# Nanobody mutants against a Hoeflea DUF6455 protein

The nanobody covered a largely helical face of the DUF6455 domain-containing protein from Hoeflea. On this surface, a nonpolar patch lay beside a run of acidic side chains, with histidines and an arginine nearby.

Target sequence: MSVLNIFSRLTNRADLMDDMMDKLGVSEEMHQMPDHAGVLRRAANRCLSCEKPDSCQQWLNTEISPSEAPYFCKNHDLFERVIEKINAKSPAA

Starting nanobody: EVQVVESGGGLVQPGGSLRLSCAASGFTLTIDTRAMAWYRQAPGNQHERVAIITKNGNAYYPDSVKGRFTISRDNAKNTGYLQMNSLKSEDTAVYYCARSLLSFIVDDDNTYWGQGTQVTVSS

Co-folded model of the target and the binder:
Amino acid sequence: MSVLNIFSRLTNRADLMDDMMDKLGVSEEMHQMPDHAGVLRRAANRCLSCEKPDSCQQWLNTEISPSEAPYFCKNHDLFERVIEKINAKSPAA
Amino acid sequence: EVQVVESGGGLVQPGGSLRLSCAASGFTLTIDTRAMAWYRQAPGNQHERVAIITKNGNAYYPDSVKGRFTISRDNAKNTGYLQMNSLKSEDTAVYYCARSLLSFIVDDDNTYWGQGTQVTVSS
């Protein structure tokens, strides 16, 4: 695998993760939480090891207003915990 | 080689404004900065991120500076900015620009830091 190919994979996986965070509505919380850099680093590492980037892209292209991360996502549990935290901050809804 | 250089710091009175610049060189057109952030550190304090802008153009700020600071970038000039308005004495710090090839800032081999620029808010 060439250096450019490895680099392209890294940036592509980071882009998929960022798009997933935006679509799930968790971006602001994940950028503002304590230890946001550590959380984001560990999440990105899970995306780098992910074997389903095409499924991820397809899900991102087709889902309009998802209530939950896809089950194949290695960050599914993380994103669900962040969604729960966000919902807890808005109890009047 | 990637270099990040901050400028625009200085001495300003409370209520004043400053605009910091973050110039970068050595990035390729295909792997330009995906995220950019401004951090600050005052003596005796931990680094505090005061602004981040992601590849999608979304910006996030802590409550301490929200409404007073604005991060932006000009991709054609490969330069980022921090507009700082309504400055207070507690804004006194060395300000650092961080730029990343990722959509977020983590302190790793994909994150590039400048040397810092001093901002002093004093009456």

Every structure and binding effect here was computed, and none was measured. Residues were numbered sequentially along each chain, without an antibody numbering scheme. Each mutant was built from and compared with the reference, the best nanobody up to that point.

## Mutant 1

I31->V, R34->T and V106->Y were applied to the starting nanobody. In CDR1, R34 had formed a salt bridge with target D15, while I31 and CDR3's V106 had no stable contacts. The model expected binding to fall sharply and gave no reliable pose. Losing the positive charge opposite D15 was a plausible cause, though R34->T was not tested alone.

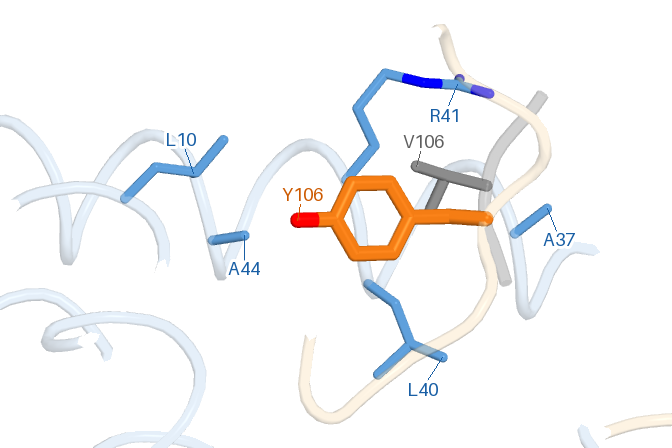
V106->Y, with the old side chain gray, the new one orange, and target L10, A37, L40, R41 and A44 blue. Here and below, any dashes link polar atoms that lie close in one sampled model; the discussion ignores those that don't recur across predictions.

## Mutant 2

Y60->H and F104->K replaced two aromatics. Y60 in CDR2 had rested against target S27, E28 and H31, and F104 in CDR3 against target A14, M17, L40 and A44. Introduced together, they severely compromised predicted affinity. No dependable pose emerged, but burying a charged lysine among nonpolar residues would probably be costly.

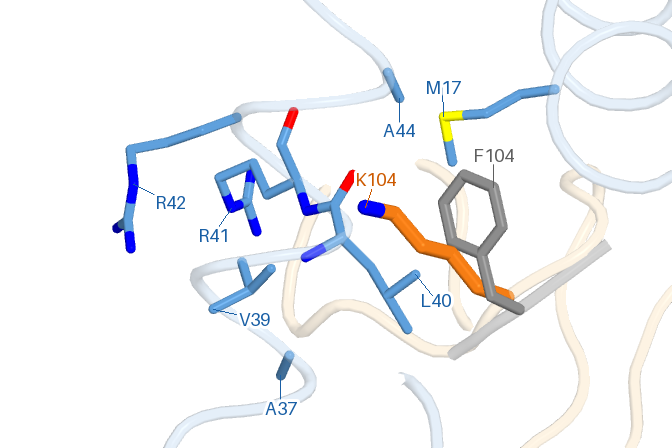
F104->K laid onto the reference pose, with target M17, L40, R41 and A44.

## Mutant 3

Y60->F, L102->G and V106->L were combined. Y60 had touched target S27, E28 and H31, CDR3's L102 had covered target L10 and A14, and V106 had lacked a steady partner. The set was predicted to be highly detrimental to binding, and the complex was uncertain. Glycine may have both emptied a hydrophobic contact and loosened the loop.

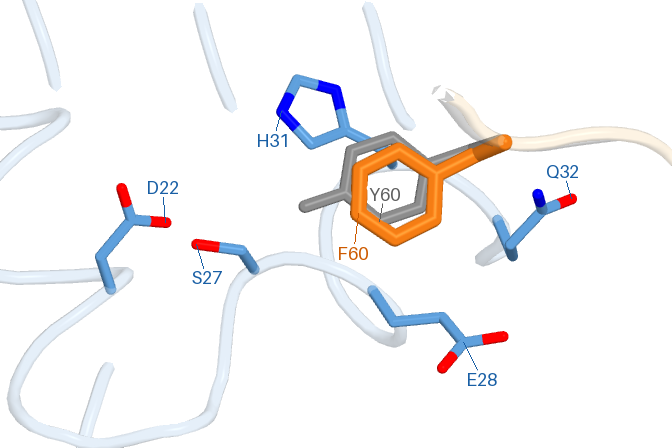
Y60->F laid onto the reference pose, with target S27, E28 and H31.

## Mutant 4

T30->D in CDR1 accompanied D108->S and N110->G in CDR3. Only N110 had reached the target, grazing L10. The model expected binding to hold, and the reference was kept.

S108 leaned on target R41, while D30 and G110 made no lasting contact. Elsewhere, binder T54 met target H31, Y60 hydrogen-bonded to target S27, and F104 reached target M21. These added contacts brought no evident advantage.

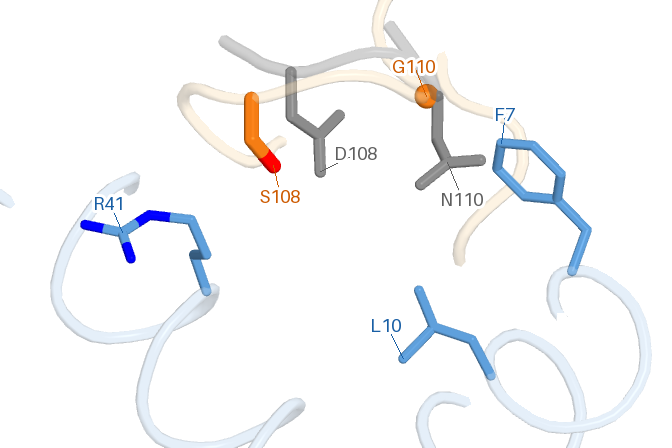
D108->S and N110->G with target F7, L10 and R41.

## Mutant 5

K55->R changed a CDR2 residue lying against target D15, and L102->G removed the side chain covering target L10 and A14. The pair gave a much poorer predicted affinity and no trustworthy pose. Because arginine kept the charge, the missing leucine seemed the likelier cause, as in mutant 3.

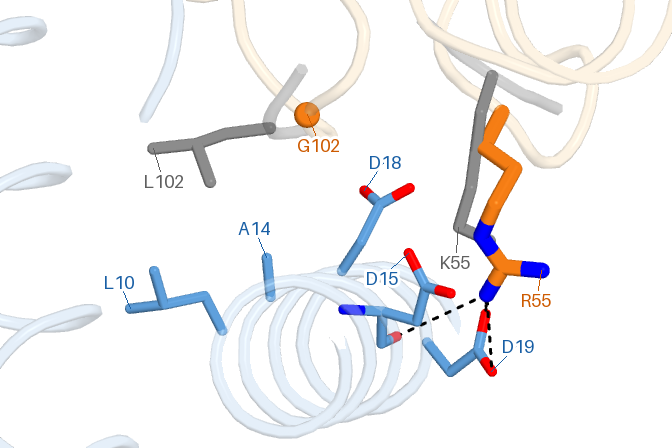
K55->R and L102->G with target L10, A14, D15 and D18.

## Mutant 6

Y60->N, S103->R and F104->W altered both aromatic contacts and the CDR3 serine, which had hydrogen-bonded to target D15 and touched D18. Relative to the reference, the combination was modelled as very harmful to binding. The nanobody could not be placed reliably. Two larger neighbours may have crowded CDR3, while asparagine offered less packing surface than tyrosine.

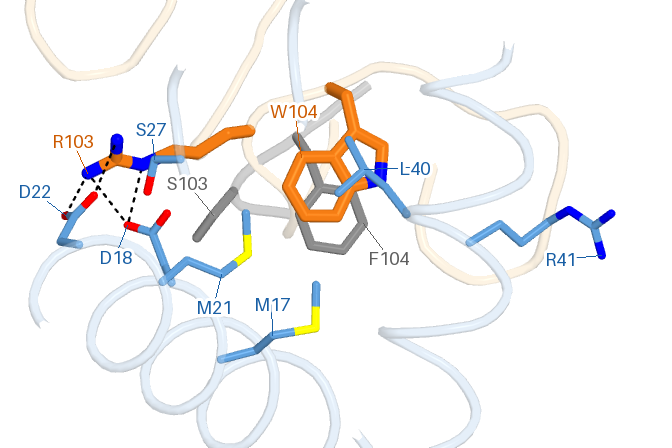
F104->W and S103->R with target M17, D18, M21 and L40.

## Mutant 7

Y60->P removed the ring beside target H31, and F104->Y added a hydroxyl to the ring facing target M17 and L40. Binding was expected to drop steeply, and no clear pose was found. Proline could have distorted CDR2, and the hydroxyl may have lacked a partner in the nonpolar patch.

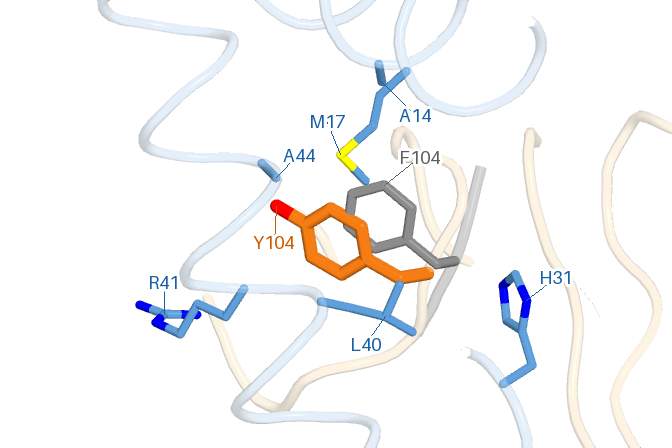
F104->Y with target A14, M17, L40 and A44.

## Mutant 8

S103->Y and F104->T replaced the serine bonded to target D15 and the adjacent ring on the nonpolar patch. Together they greatly weakened computed affinity, leaving the binding mode unresolved. Tyrosine was probably too bulky for the serine's place, and threonine too small and polar to stand in for phenylalanine.

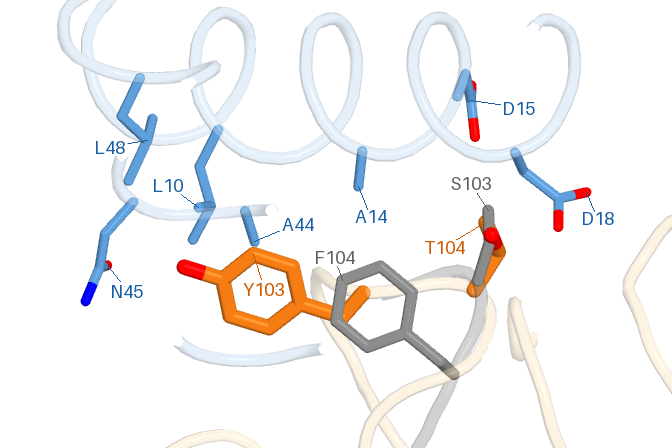
S103->Y and F104->T laid onto the reference pose, with target A14, D15, D18 and A44.

## Mutant 9

I31->M and D108->W, at positions without steady contacts, joined Y60->N, which removed the ring from target S27, E28 and H31. The mutations were predicted to be detrimental to binding, though less so than those of mutant 6. The pose was uncertain, but lost aromatic packing offered the simplest explanation.

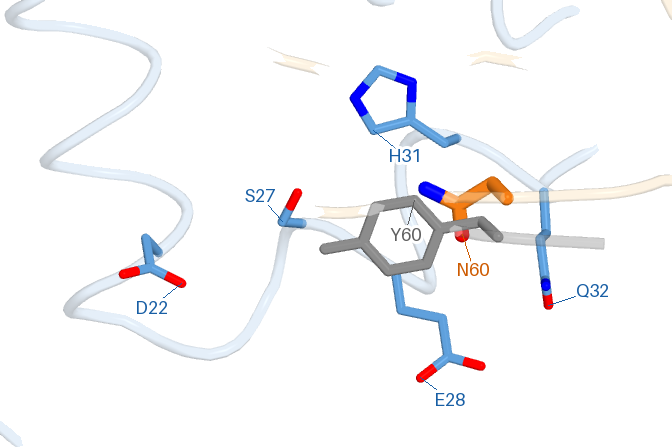
Y60->N with target S27, E28, H31 and Q32.

## Mutant 10

I31->V, N56->T and I105->V each shortened a side chain. N56 in CDR2 had hydrogen-bonded to target D18 and D22, whereas neither isoleucine had a regular partner. The model expected binding to fall and settled on no convincing complex. Threonine may have lacked the reach to engage those aspartates.

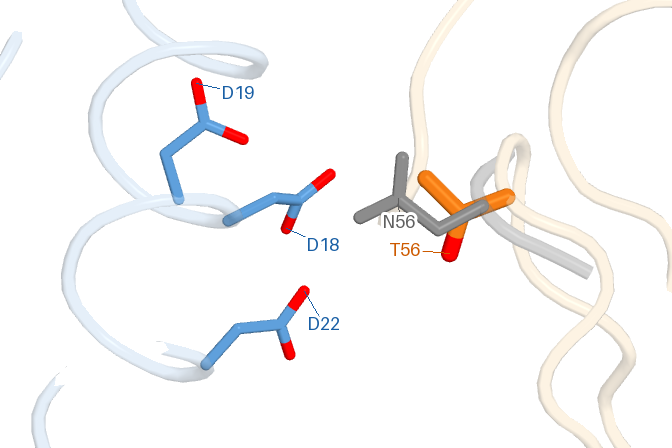
N56->T with target D18, D19 and D22.

## Mutant 11

S103->T added a methyl group beside target D15 and D18, and D108->G removed a side chain with no stable contact. Introduced into the binder, they lowered predicted affinity, and no firm pose resulted. Threonine kept a hydroxyl, but its branching may have fitted poorly, or glycine may have made CDR3 too flexible.

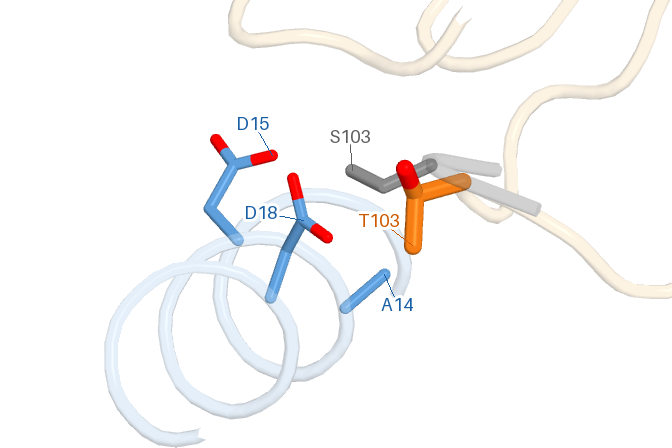
S103->T with target A14, D15 and D18.

## Mutant 12

I31->T, at a position without a steady partner, was combined with Y60->F beside target S27, E28 and H31, and L102->G over target L10 and A14. The model judged this strongly detrimental to binding and could not position the nanobody with confidence. It echoed mutants 3 and 5, implicating the shared loss of leucine without isolating it.

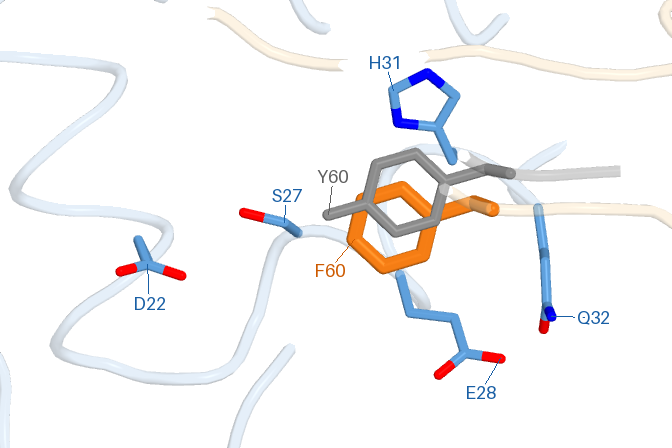
Y60->F with target D22, S27, E28, H31 and Q32.

## Mutant 13

Y60->N and F104->Y changed the residues lying on target H31 and on the nonpolar patch, respectively. Binding was expected to fall heavily, with no reliable pose. The drop exceeded that of mutant 9, which also carried Y60->N, suggesting that a hydroxyl at position 104 had a cost of its own.

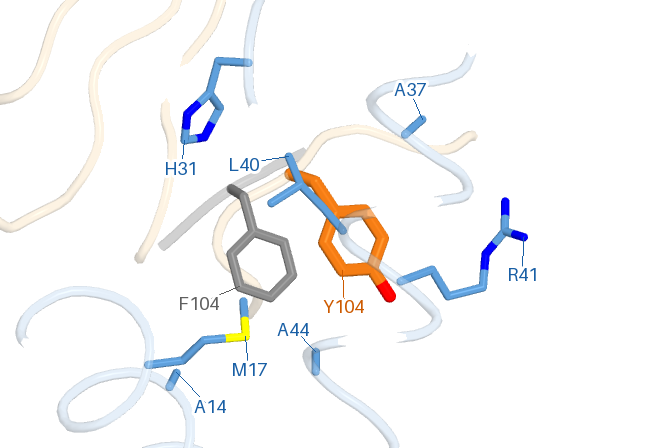
F104->Y with target A14, M17, A37, L40 and A44.

## Mutant 14

I31->L and D107->E were conservative mutations. I31 had no persistent contact, and D107 in CDR3 had only brushed target R41. The pair improved predicted affinity, and this mutant became the reference.

L31 still had no steady partner, and E107 just grazed target A37. Elsewhere, binder T54 gained contact with target H31, and Y60 a hydrogen bond to target S27. Both had appeared in mutant 4 without benefit, so the contacts did not readily explain the gain.

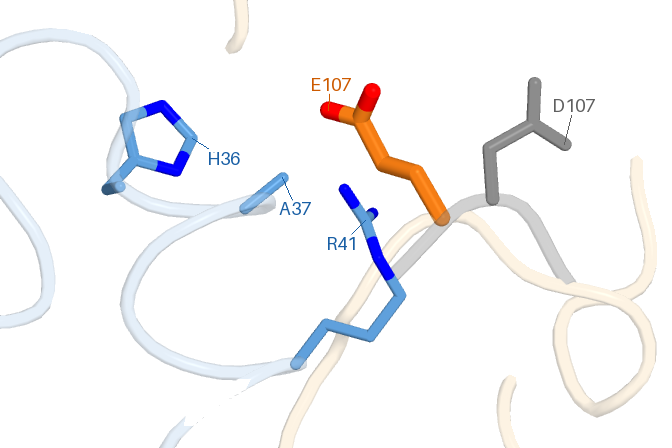
D107->E with target H36, A37 and R41.

## Mutant 15

Y60->F and F104->M were made in the new reference. There, Y60 had hydrogen-bonded to target S27 and touched E28, H31 and Q32, while F104 had covered target A14, M17, D18 and A44. The pair was predicted to be very damaging to binding and was dropped.

F60 stayed against target S27, E28 and H31 without the hydrogen bond. M104 no longer reached target A44, and binder N56 lost its bond to target D22. Flexible methionine probably filled the patch less well than a flat ring, although the two mutations' effects could not be separated.

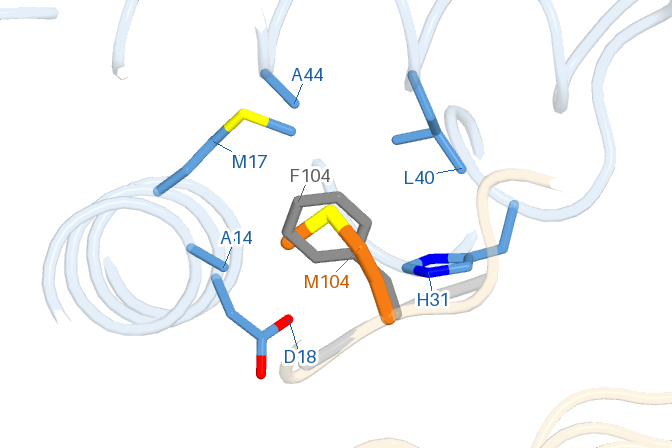
F104->M with target A14, M17, D18 and A44.

## Mutant 16

T30->D, N56->K and L101->M spanned all three CDRs. T30 had no stable contact, N56 had hydrogen-bonded to target D18, D19 and D22, and L101 had rested on target F7. The model expected binding to rise, and all three mutations were carried forward.

K56 formed salt bridges with target D19 and D22 and lay against D18, while binder K55 gained a salt bridge to target D15. M101 stayed on target F7, and D30 remained unengaged. A long, positive side chain plausibly suited this acidic stretch, though N56->K was not isolated. The T54 contact and Y60 hydrogen bond gained in mutant 14 disappeared, suggesting that neither was essential.

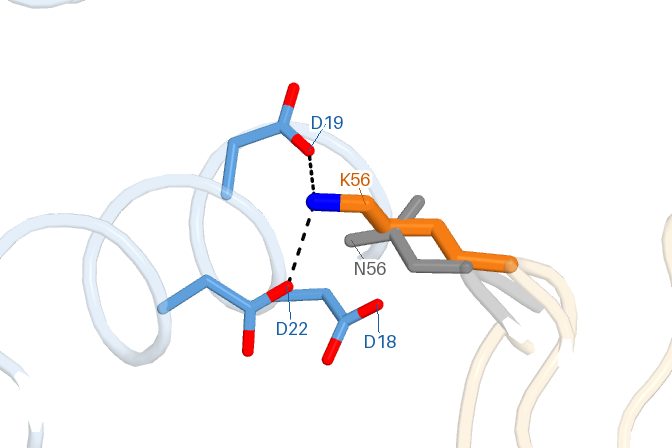
N56->K with target D18, D19 and D22.

## Mutant 17

E107->D, D108->S and N110->L all lay in CDR3, the first restoring the starting residue. In the reference, E107 had touched target A37, D108 had skimmed target R41, and N110 had no steady partner. Together they gave a higher predicted affinity, and the mutant became the reference.

D107 nestled against target A37 and R41, making a backbone-to-backbone hydrogen bond with the former and a salt bridge with the latter, despite the like charge of target D35 nearby. S108 only brushed target R41, and L110 settled on target L10. Binder Y39 gained a hydrogen bond to target H36 as R49 lost one, T54 returned to target H31, and V106 lost a backbone hydrogen bond to target R41. The charge pairing and extra hydrophobic contact may have outweighed the losses.

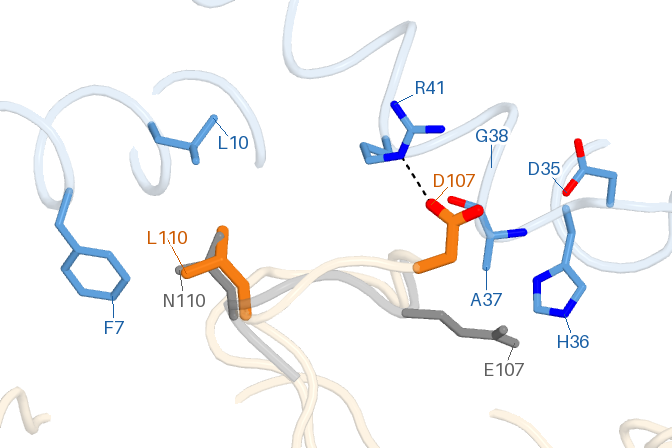
E107->D and N110->L with target L10, D35, A37 and R41.

## The final design and what the target favored

Mutant 17 was the best overall, with a confidently modelled interface and much better predicted binding than the start. It carried T30->D, I31->L, N56->K, L101->M, D108->S and N110->L.

Final nanobody: EVQVVESGGGLVQPGGSLRLSCAASGFTLDLDTRAMAWYRQAPGNQHERVAIITKKGNAYYPDSVKGRFTISRDNAKNTGYLQMNSLKSEDTAVYYCARSMLSFIVDSDLTYWGQGTQVTVSS

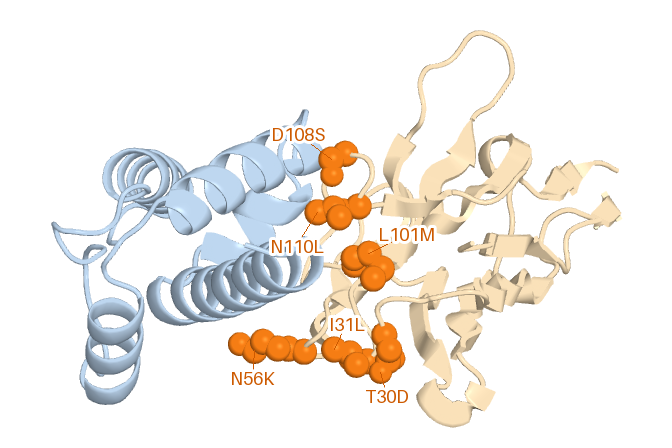
The final complex, with the target pale blue, the binder pale orange, and side chains that differ from the start as orange spheres.

The predictions favored a hydrophobic CDR3 core, with leucine at 102 over target L10 and A14, and phenylalanine at 104 against target M17, M21, L40 and A44. Between them, a small serine at 103 suited target D15. At the edge, binder M101 and L110 covered target F7 and L10.

They also favored complementary charges: binder K55 and K56 facing target D15, D19 and D22, and binder D107 facing target R41. Tyrosine at 60 supplied broad packing against target S27, E28 and H31, and every improved mutant retained R34.

Mutants fared worse in the model when they carried glycine at 102, anything larger than serine at 103, threonine at 34 or 56, or any tested replacement of Y60 or F104. Because mutations always came in groups, these preferences for single positions remained inferences.